# An antibody Fv against a thioredoxin domain-containing protein

The site on this thioredoxin domain-containing protein from Aeromonadaceae is a patchwork of helix, strand and loop, where acidic side chains and exposed backbone lie beside nonpolar residues. A binder has to fit this uneven surface while making up for the water it strips from the polar groups.

Target sequence: MSRLKRLLGYALLMFMVMTAVDLWRSRDLPASAEVLGTLTTLDGNTVDLAAQSRQEPVLLYVWASWCGVCRLVSPMVNLVPGTVMSIAIASGSDQKVAAYMAGKGHDFEVINDADNRLARRLGIGVTPTLMVVHQGELKLATTGFTTLPGMLLRRWLVRIGD

Starting Fv: VH: EVQLVQSGGDLVQPGGSLRLSCAVSGFYIILVTMTWVRQAPGRGLEWVSLIRKDGKTDYADSVKGRFTISRDNSKNTLYLQMNSLRVEDTAVYYCARVYDKNFQPIYIDYWGQGTLVTVSS VL: DIQMTQSPSALSASVGDRVTITCQASQDIRSYLNWYQQKPGKAPKLLIYDASKLATGVPSRFSGGGSGTDFTFTISSLQPEDIATYYCHQTRNYRMTFGQGTKVELK

In silico complex, binder last:
Amino acid sequence: MSRLKRLLGYALLMFMVMTAVDLWRSRDLPASAEVLGTLTTLDGNTVDLAAQSRQEPVLLYVWASWCGVCRLVSPMVNLVPGTVMSIAIASGSDQKVAAYMAGKGHDFEVINDADNRLARRLGIGVTPTLMVVHQGELKLATTGFTTLPGMLLRRWLVRIGD
Amino acid sequence: EVQLVQSGGDLVQPGGSLRLSCAVSGFYIILVTMTWVRQAPGRGLEWVSLIRKDGKTDYADSVKGRFTISRDNSKNTLYLQMNSLRVEDTAVYYCARVYDKNFQPIYIDYWGQGTLVTVSS
Amino acid sequence: DIQMTQSPSALSASVGDRVTITCQASQDIRSYLNWYQQKPGKAPKLLIYDASKLATGVPSRFSGGGSGTDFTFTISSLQPEDIATYYCHQTRNYRMTFGQGTKVELK
Repeated sequence: MSRLKRLLGYALLMFMVMTAVDLWRSRDLPASAEVLGTLTTLDGNTVDLAAQSRQEPVLLYVWASWCGVCRLVSPMVNLVPGTVMSIAIASGSDQKVAAYMAGKGHDFEVINDADNRLARRLGIGVTPTLMVVHQGELKLATTGFTTLPGMLLRRWLVRIGD
Repeated sequence: EVQLVQSGGDLVQPGGSLRLSCAVSGFYIILVTMTWVRQAPGRGLEWVSLIRKDGKTDYADSVKGRFTISRDNSKNTLYLQMNSLRVEDTAVYYCARVYDKNFQPIYIDYWGQGTLVTVSS
Repeated sequence: DIQMTQSPSALSASVGDRVTITCQASQDIRSYLNWYQQKPGKAPKLLIYDASKLATGVPSRFSGGGSGTDFTFTISSLQPEDIATYYCHQTRNYRMTFGQGTKVELK
């Protein structure tokens, strides 16, 4: 019992530290998801992320097929419940990205950004990048490795300001 | 724009065979679960078969062993091979897209225009 | 397989009336229940998913509710364009099934 309470305490401390780091990193993000406009996913859905984020927070995941860290992060993104959207950057044609996702068993929706146009609009130069879109705004971005609890916590935290 | 364009409907005799096709544009069928649903004249909807994005298939008991669902990912086309056709297989056949997540089907959102298959002597 | 029993099989109502259709599953399907609208000669159209969630672009006069085995679909104020056949649809597993349909007509 005392060992469990200590582990819960460490988990809470790590959560607080990760939250503080993400808030600090997020202060320089573009404020608006409106720069993306209306987009089409490879599985055929037309999406307006800013509008969709006004109904519920959207986890936005930016990745590439050649990205080594993305191989570790993508399976965890695949387990996130709720609204998840991804952007594949510099990963080739729509057909190549679709085949890659099918081969890896990736279940999240994807917008293909073969020429990095969307990444430039977002100011993103690093993969993986995770952020939350909420009320039309980009929040709580992190780059590099992150965990499933970290993804879920980011989505939960944006709702606190409601 | 999403389009599911169906072809292959015909009049056939009992015991005959027919292959239905569903050409898809606007999305890549390798990423999604696809299904066939039929509707006999004046009747309700009946699920026939599906193929999951991982390639696994399921069939309604009424068609199992006689019908085969398949896809050609390079042509982005779904097929239904129907063998040993019976009069009760007469229906409008729809191809459709199933939205699923974590191997849980959720809903059907896009449907083809339907194609009539008539089985009579 | 999971059987879906839908009632009534047909109904008549006037413009502005509240219309309620019910659907009962032969076993617990949690909230994996959808509602479709089909007009003659057309493919079905998704209205409600996950028992109660509106599909994109669906007017707010449509609503759904229930869980487990008993589900309802409601049109709060019937419009002339709502004349159609409505189907419930379970997706608890990949062996999906539909209710037999409810034909809604104007009085």

Every structure and outcome described here comes from computational prediction, and none from a binding experiment. Each round alters the template, meaning the best design so far, and is compared with it. Binder residues are labelled VH or VL, and numbering is sequential along each chain.

## CDR-H1 and neighbouring positions

Round 1 makes the change VH Ile30→Ala, which is predicted to bind worse. In the template, this CDR-H1 isoleucine rests against Ala98 and Ala102 on a target helix. Alanine is probably too short to reach those small side chains, and the variant has no reliable placement on the target.

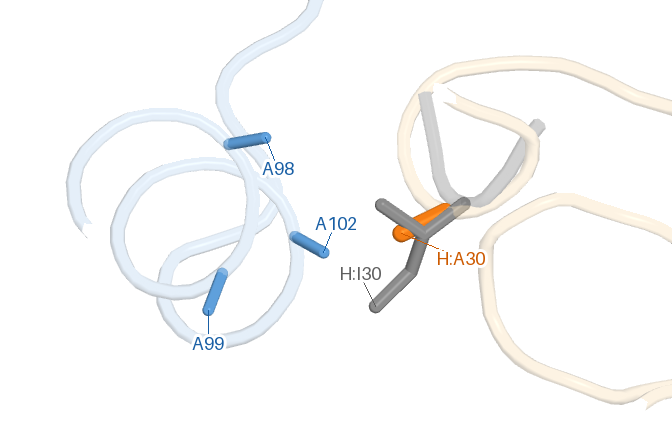
VH Ile30→Ala, with the old side chain in gray, the new one in orange, and target Ala98, Ala99 and Ala102 in blue. Only one of the repeated predictions is pictured each time, with dashes for its possible hydrogen bonds; some don't hold up in repeat predictions, and the text doesn't count them.

Round 2 combines VH Leu31→Ala with VH Tyr110→Thr, and the calculation disfavors the pair. The leucine lies against target Leu42 and Ala98, whereas the tyrosine, in CDR-H3, only grazes target Gly44. Loss of the leucine's nonpolar contact is a plausible cause, but the new binding geometry is uncertain and the two effects cannot be separated.

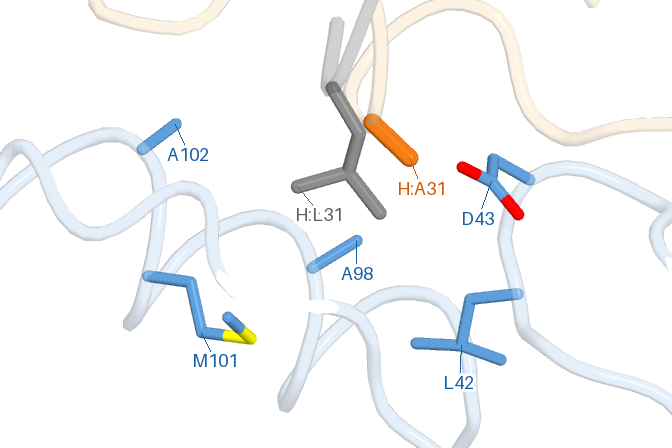
VH Leu31→Ala beside target Leu42, Asp43, Ala98, Met101 and Ala102.

In round 3, VH Tyr28→Met and VH Arg97→Asn together give worse predicted binding. The tyrosine sits against target Leu42, Asp94, Gln95 and Ala98, hydrogen bonds to Asp94, and pairs its backbone with that of Leu42. The arginine, at the base of CDR-H3, hydrogen bonds to target Asn45 and the backbone of Asp43. Methionine lacks the ring and hydroxyl, and asparagine lacks arginine's reach. Either loss could matter, and no dependable complex emerges to distinguish them.

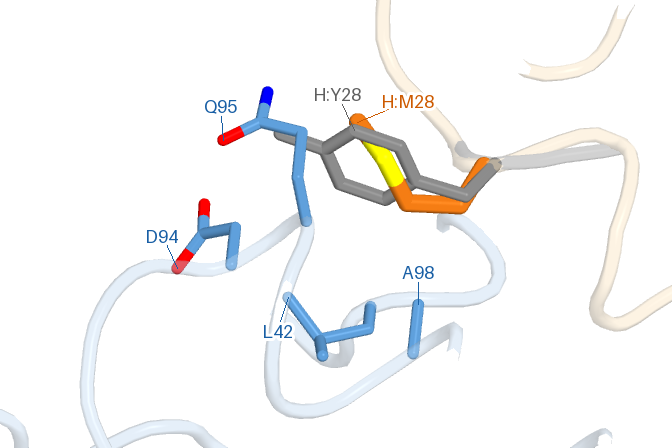
VH Tyr28→Met with target Leu42, Asp94, Gln95 and Ala98.

VH Phe27→His, in round 4, is disfavored by the calculation. The phenylalanine leans on target Asp43. Histidine's smaller, more polar ring may fill that space less well or give the loop less support, although its position is too uncertain to say.

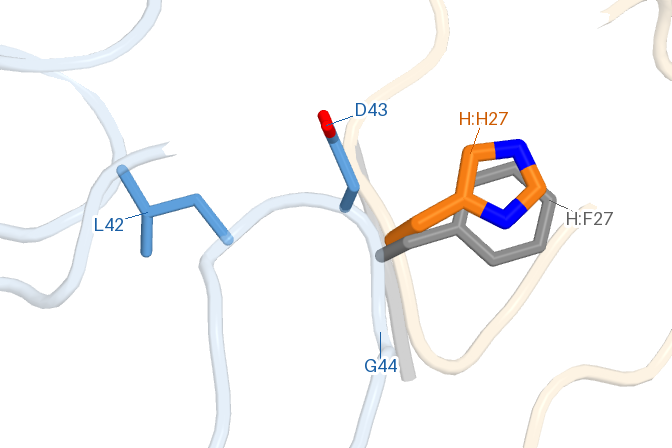
VH Phe27→His near target Leu42, Asp43 and Gly44.

Round 5 introduces VH Tyr28→Arg alone, and the design is predicted to bind worse. Arginine could in principle pair with target Asp94, but the Fv settles into no convincing arrangement. This suggests that a positive charge does not replace the tyrosine's broad fit between target Leu42 and the helix.

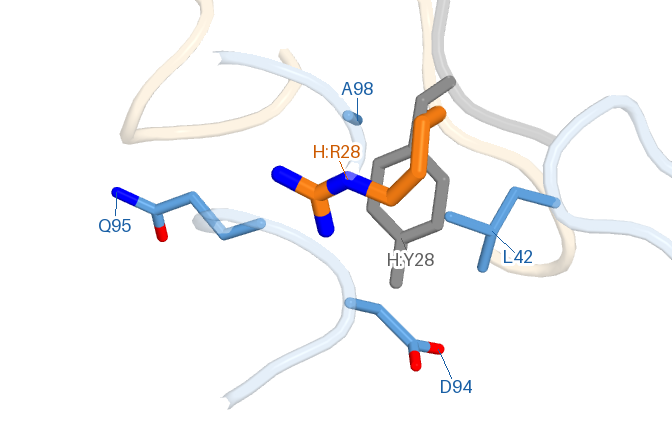
VH Tyr28→Arg among target Leu42, Asp94, Gln95 and Ala98.

Round 6 pairs VH Tyr28→Lys with VH Lys101→Leu and is strongly disfavored by the calculation. The first change removes the aromatic ring. The second removes a CDR-H3 charge that lightly brushes target Asp107 and Phe108. Both may contribute to the large penalty, but the variant's own contacts cannot be assigned with confidence.

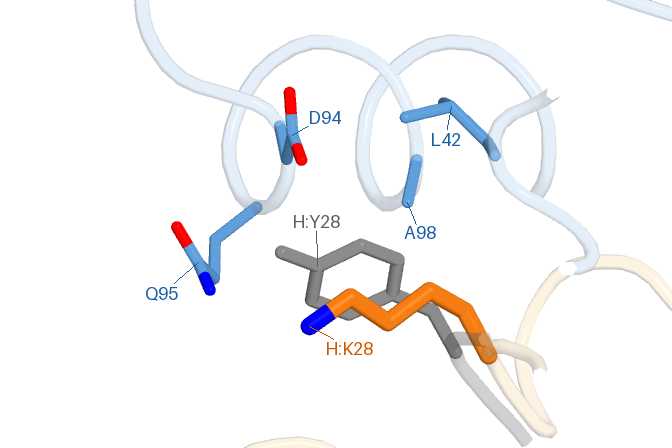
VH Tyr28→Lys with target Leu42, Asp94, Gln95 and Ala98.

With VH Leu31→Phe and VH Tyr99→Gly, round 7 is predicted to bind worse. Phenylalanine may be too bulky for the leucine's place against target Leu42 and Ala98. The tyrosine makes only glancing contact with target Glu109, but glycine in its place could loosen CDR-H3. Without a well-defined complex, both explanations remain tentative.

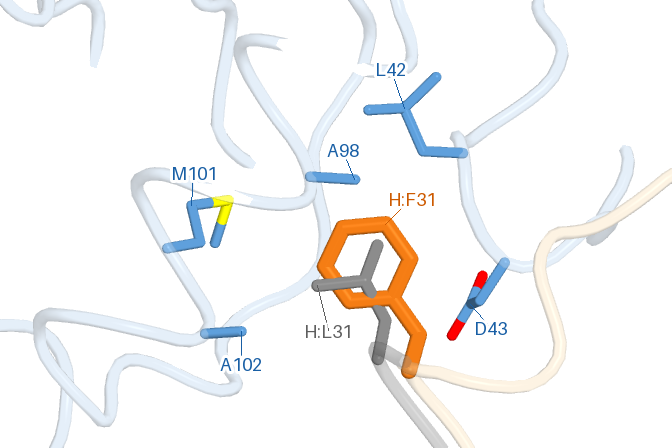
VH Leu31→Phe beside target Leu42, Asp43, Ala98, Met101 and Ala102.

## Target Asp107 and the adjacent helix

The change in round 8 is VH Lys53→His, and the calculation disfavors it. In the template, this CDR-H2 lysine forms a salt bridge with target Asp107. Histidine is shorter and mostly uncharged at neutral pH, so it probably cannot keep that pairing. How the variant sits on the target is unresolved.

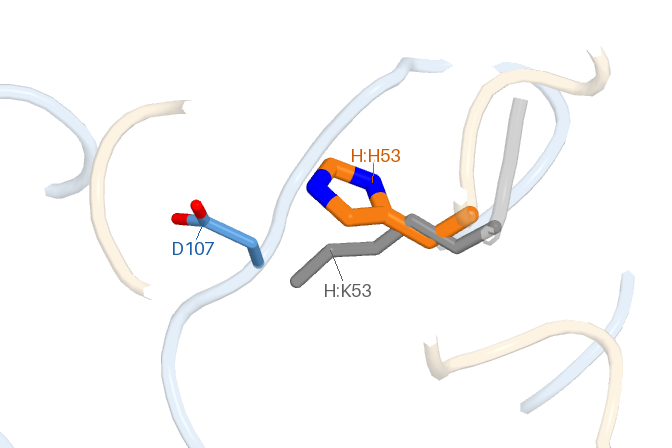
VH Lys53→His and target Asp107.

Round 9 brings VH Ile30→Pro together with VH Tyr99→Ile, and predicted binding is worse. Proline could shorten the reach toward target Ala98 and Ala102 and also constrain the CDR-H1 backbone, while isoleucine replaces the ring near target Glu109. No trustworthy placement shows which matters more. The starting design remains the template.

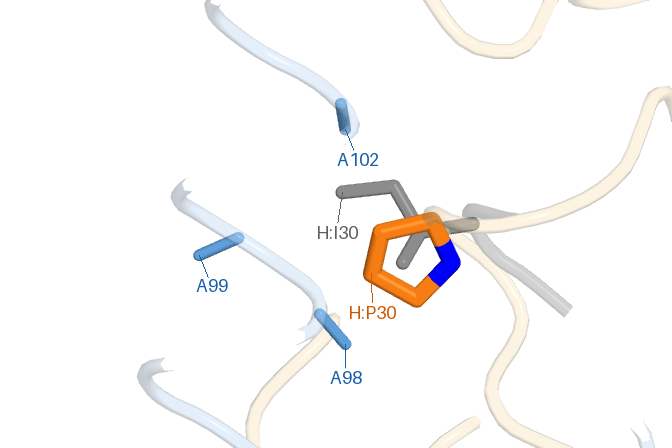
VH Ile30→Pro with target Ala98, Ala99 and Ala102.

## The middle of CDR-H3

Round 10 combines VH Lys101→Arg with VH Asn102→Lys, and the design is predicted to bind far better. Where the old lysine only skimmed the surface, VH Arg101 forms salt bridges with target Asp43, Asp107 and Glu109. It also lies along Glu109 and hydrogen bonds to the backbone of Asp107. VH Lys102 keeps the backbone hydrogen bond that asparagine made to target Asp107, and the unchanged VH Phe103 gains contact with target Leu79, Val80 and Pro81.

The pair adds a net positive charge facing an acidic patch, which may help seat the whole loop. Although the new salt bridges belong to the arginine, this round cannot credit either change alone. Both enter the template.

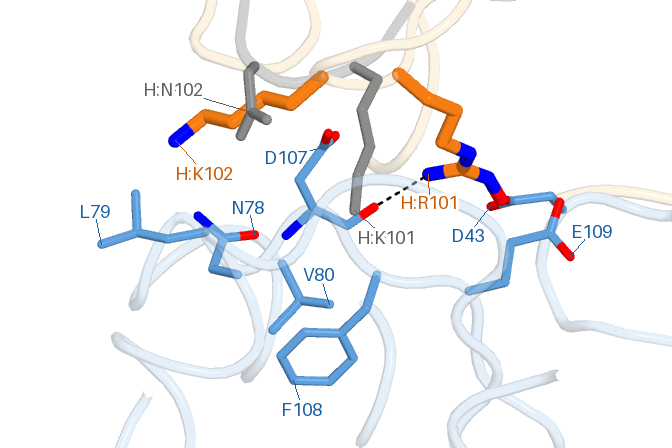
VH Lys101→Arg and VH Asn102→Lys with target Asp43, Asn78, Leu79, Val80, Asp107, Phe108 and Glu109.

In round 11, VH Arg101→Val is disfavored by the calculation. Valine holds no persistent contact with the target, so the arginine's salt bridges disappear. VH Lys102 trades its hydrogen bond to target Asp107 for one to the backbone of target Asn78, VH Phe103 leaves target Leu79, and VH Val2 leaves target Gly44. A new contact between VH Val32 and target Asp43 evidently does not compensate. A short, neutral side chain seems poorly suited to the acidic patch, and arginine stays.

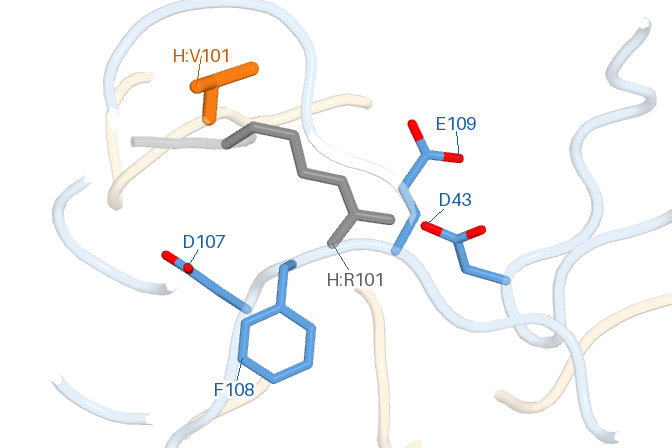
VH Arg101→Val near target Asp43, Asp107, Phe108 and Glu109.

Round 12 makes the change VH Gln104→Tyr, which the calculation favors. Glutamine hydrogen bonds to the backbone of target Gly82. Tyrosine keeps such a bond and also rests against the glycine. Because glycine has no side chain, its backbone is open to a flat ring, and this added contact probably explains the gain. VH Tyr104 is carried forward.

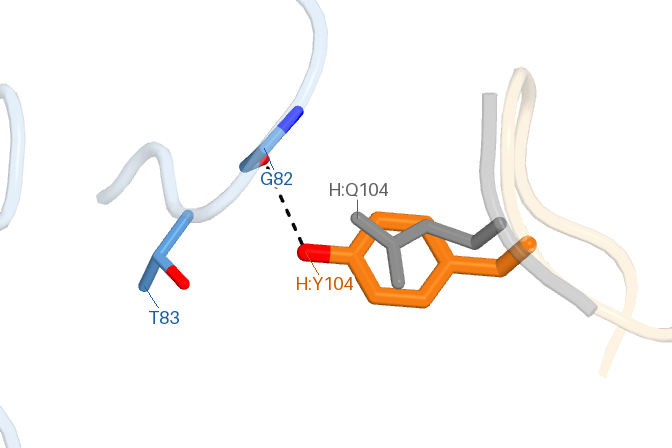
VH Gln104→Tyr beside target Gly82 and Thr83.

## Nonpolar and charged contacts across CDR-H1 and CDR-H3

VH Leu31→Gln, in round 13, is predicted to bind far worse. Glutamine still meets target Ala98 but loses the leucine's contact with target Leu42. The backbone hydrogen bond between VH Tyr28 and target Leu42 also goes, as does the bond from VH Arg97 to target Asn45. A polar amide in this nonpolar spot appears to unsettle the surrounding interactions, and the template keeps leucine.

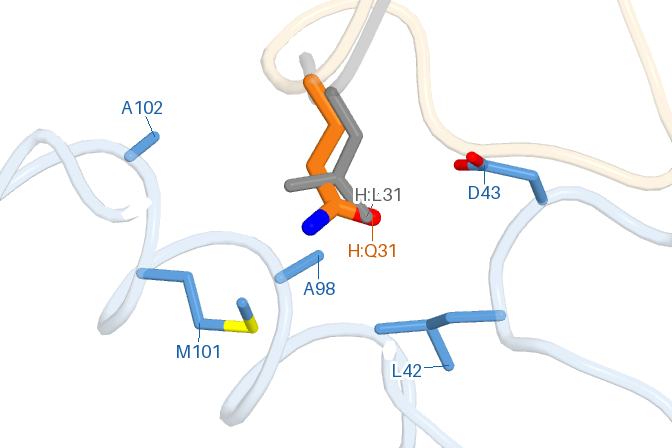
VH Leu31→Gln with target Leu42, Asp43, Ala98, Met101 and Ala102.

Round 14 joins VH Gly26→Lys to VH Phe103→Leu, a combination disfavored by the calculation. The glycine scarcely reaches target Gly44, and lysine adds only a faint contact with target Thr41. Leucine retains contact with target Pro81 but gives up Leu79 and Val80. That reduced coverage is the likelier cause, though it is not isolated. Neither change is kept.

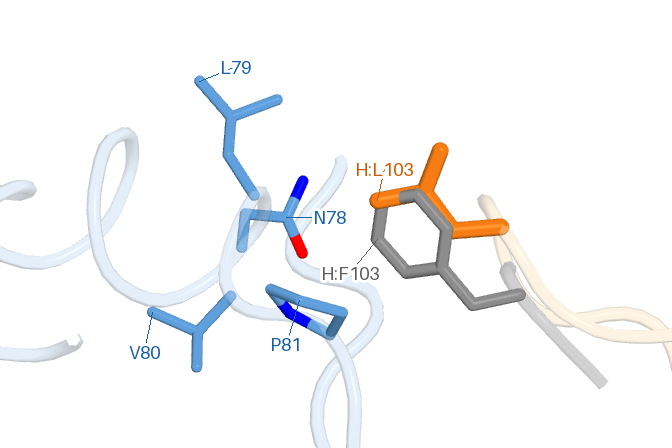
VH Phe103→Leu beside target Asn78, Leu79, Val80 and Pro81.

Round 15 applies VH Arg101→Lys, and predicted binding is about the same. In the current template, the arginine forms a salt bridge with target Asp43, hydrogen bonds to the backbone of Asp107 and lies against Glu109. Lysine keeps only the salt bridge, while VH Leu31 gains a contact with target Asp43.

Set beside the valine result, this suggests that length and positive charge matter more than arginine's extra contacts. Since lysine is the starting residue, it also hints that VH Lys102 supplies much of the gain in round 10, although VH Tyr104 is now present too. The template retains arginine.

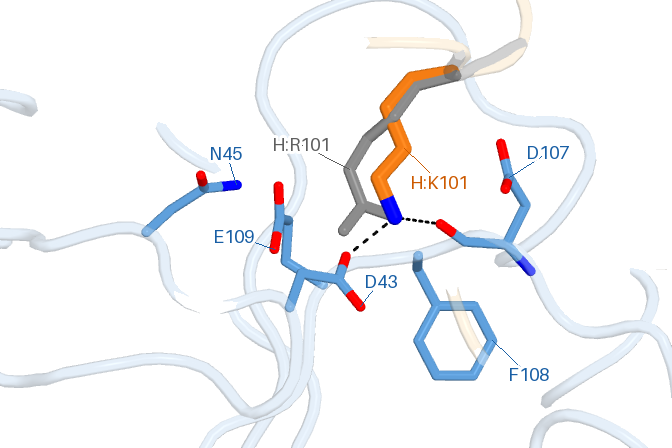
VH Arg101→Lys with target Asp43, Asn45, Asp107, Phe108 and Glu109.

## The interface as a whole

The best design is the template from round 12, carrying VH Lys101→Arg, VH Asn102→Lys and VH Gln104→Tyr, with VL unchanged. It is predicted to bind far better than the starting Fv, and its interface is modelled with moderate confidence.

Final Fv: VH: EVQLVQSGGDLVQPGGSLRLSCAVSGFYIILVTMTWVRQAPGRGLEWVSLIRKDGKTDYADSVKGRFTISRDNSKNTLYLQMNSLRVEDTAVYYCARVYDRKFYPIYIDYWGQGTLVTVSS VL: DIQMTQSPSALSASVGDRVTITCQASQDIRSYLNWYQQKPGKAPKLLIYDASKLATGVPSRFSGGGSGTDFTFTISSLQPEDIATYYCHQTRNYRMTFGQGTKVELK

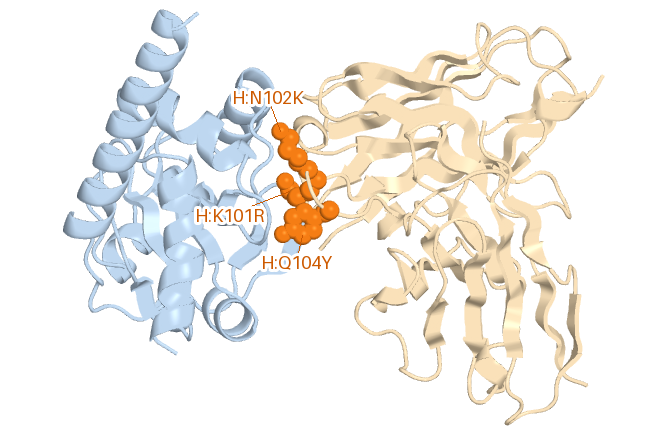
The final complex, with the target in pale blue, the binder in pale orange, and the side chains of VH Arg101, Lys102 and Tyr104 as orange spheres.

Against target Leu42, Asp43 and the helix around Ala98, the predictions favor the aromatic VH Phe27 and Tyr28 and the aliphatic VH Ile30 and Leu31. Toward the acidic target residues they favor long, positive side chains: lysine at VH 53 and either arginine or lysine at VH 101, accompanied by VH Lys102. VH Arg97 supplies hydrogen bonds nearby, though it is never changed alone. Along target Leu79 to Gly82, they favor rings, namely VH Tyr104 and, less certainly, VH Phe103.

The calculations argue against shortening VH Ile30, replacing the rings at VH 27 and 28, or removing the charge at VH 53 or 101. Among single changes, the largest predicted penalty comes from placing polar glutamine at VH 31, where leucine meets target Leu42 and Ala98.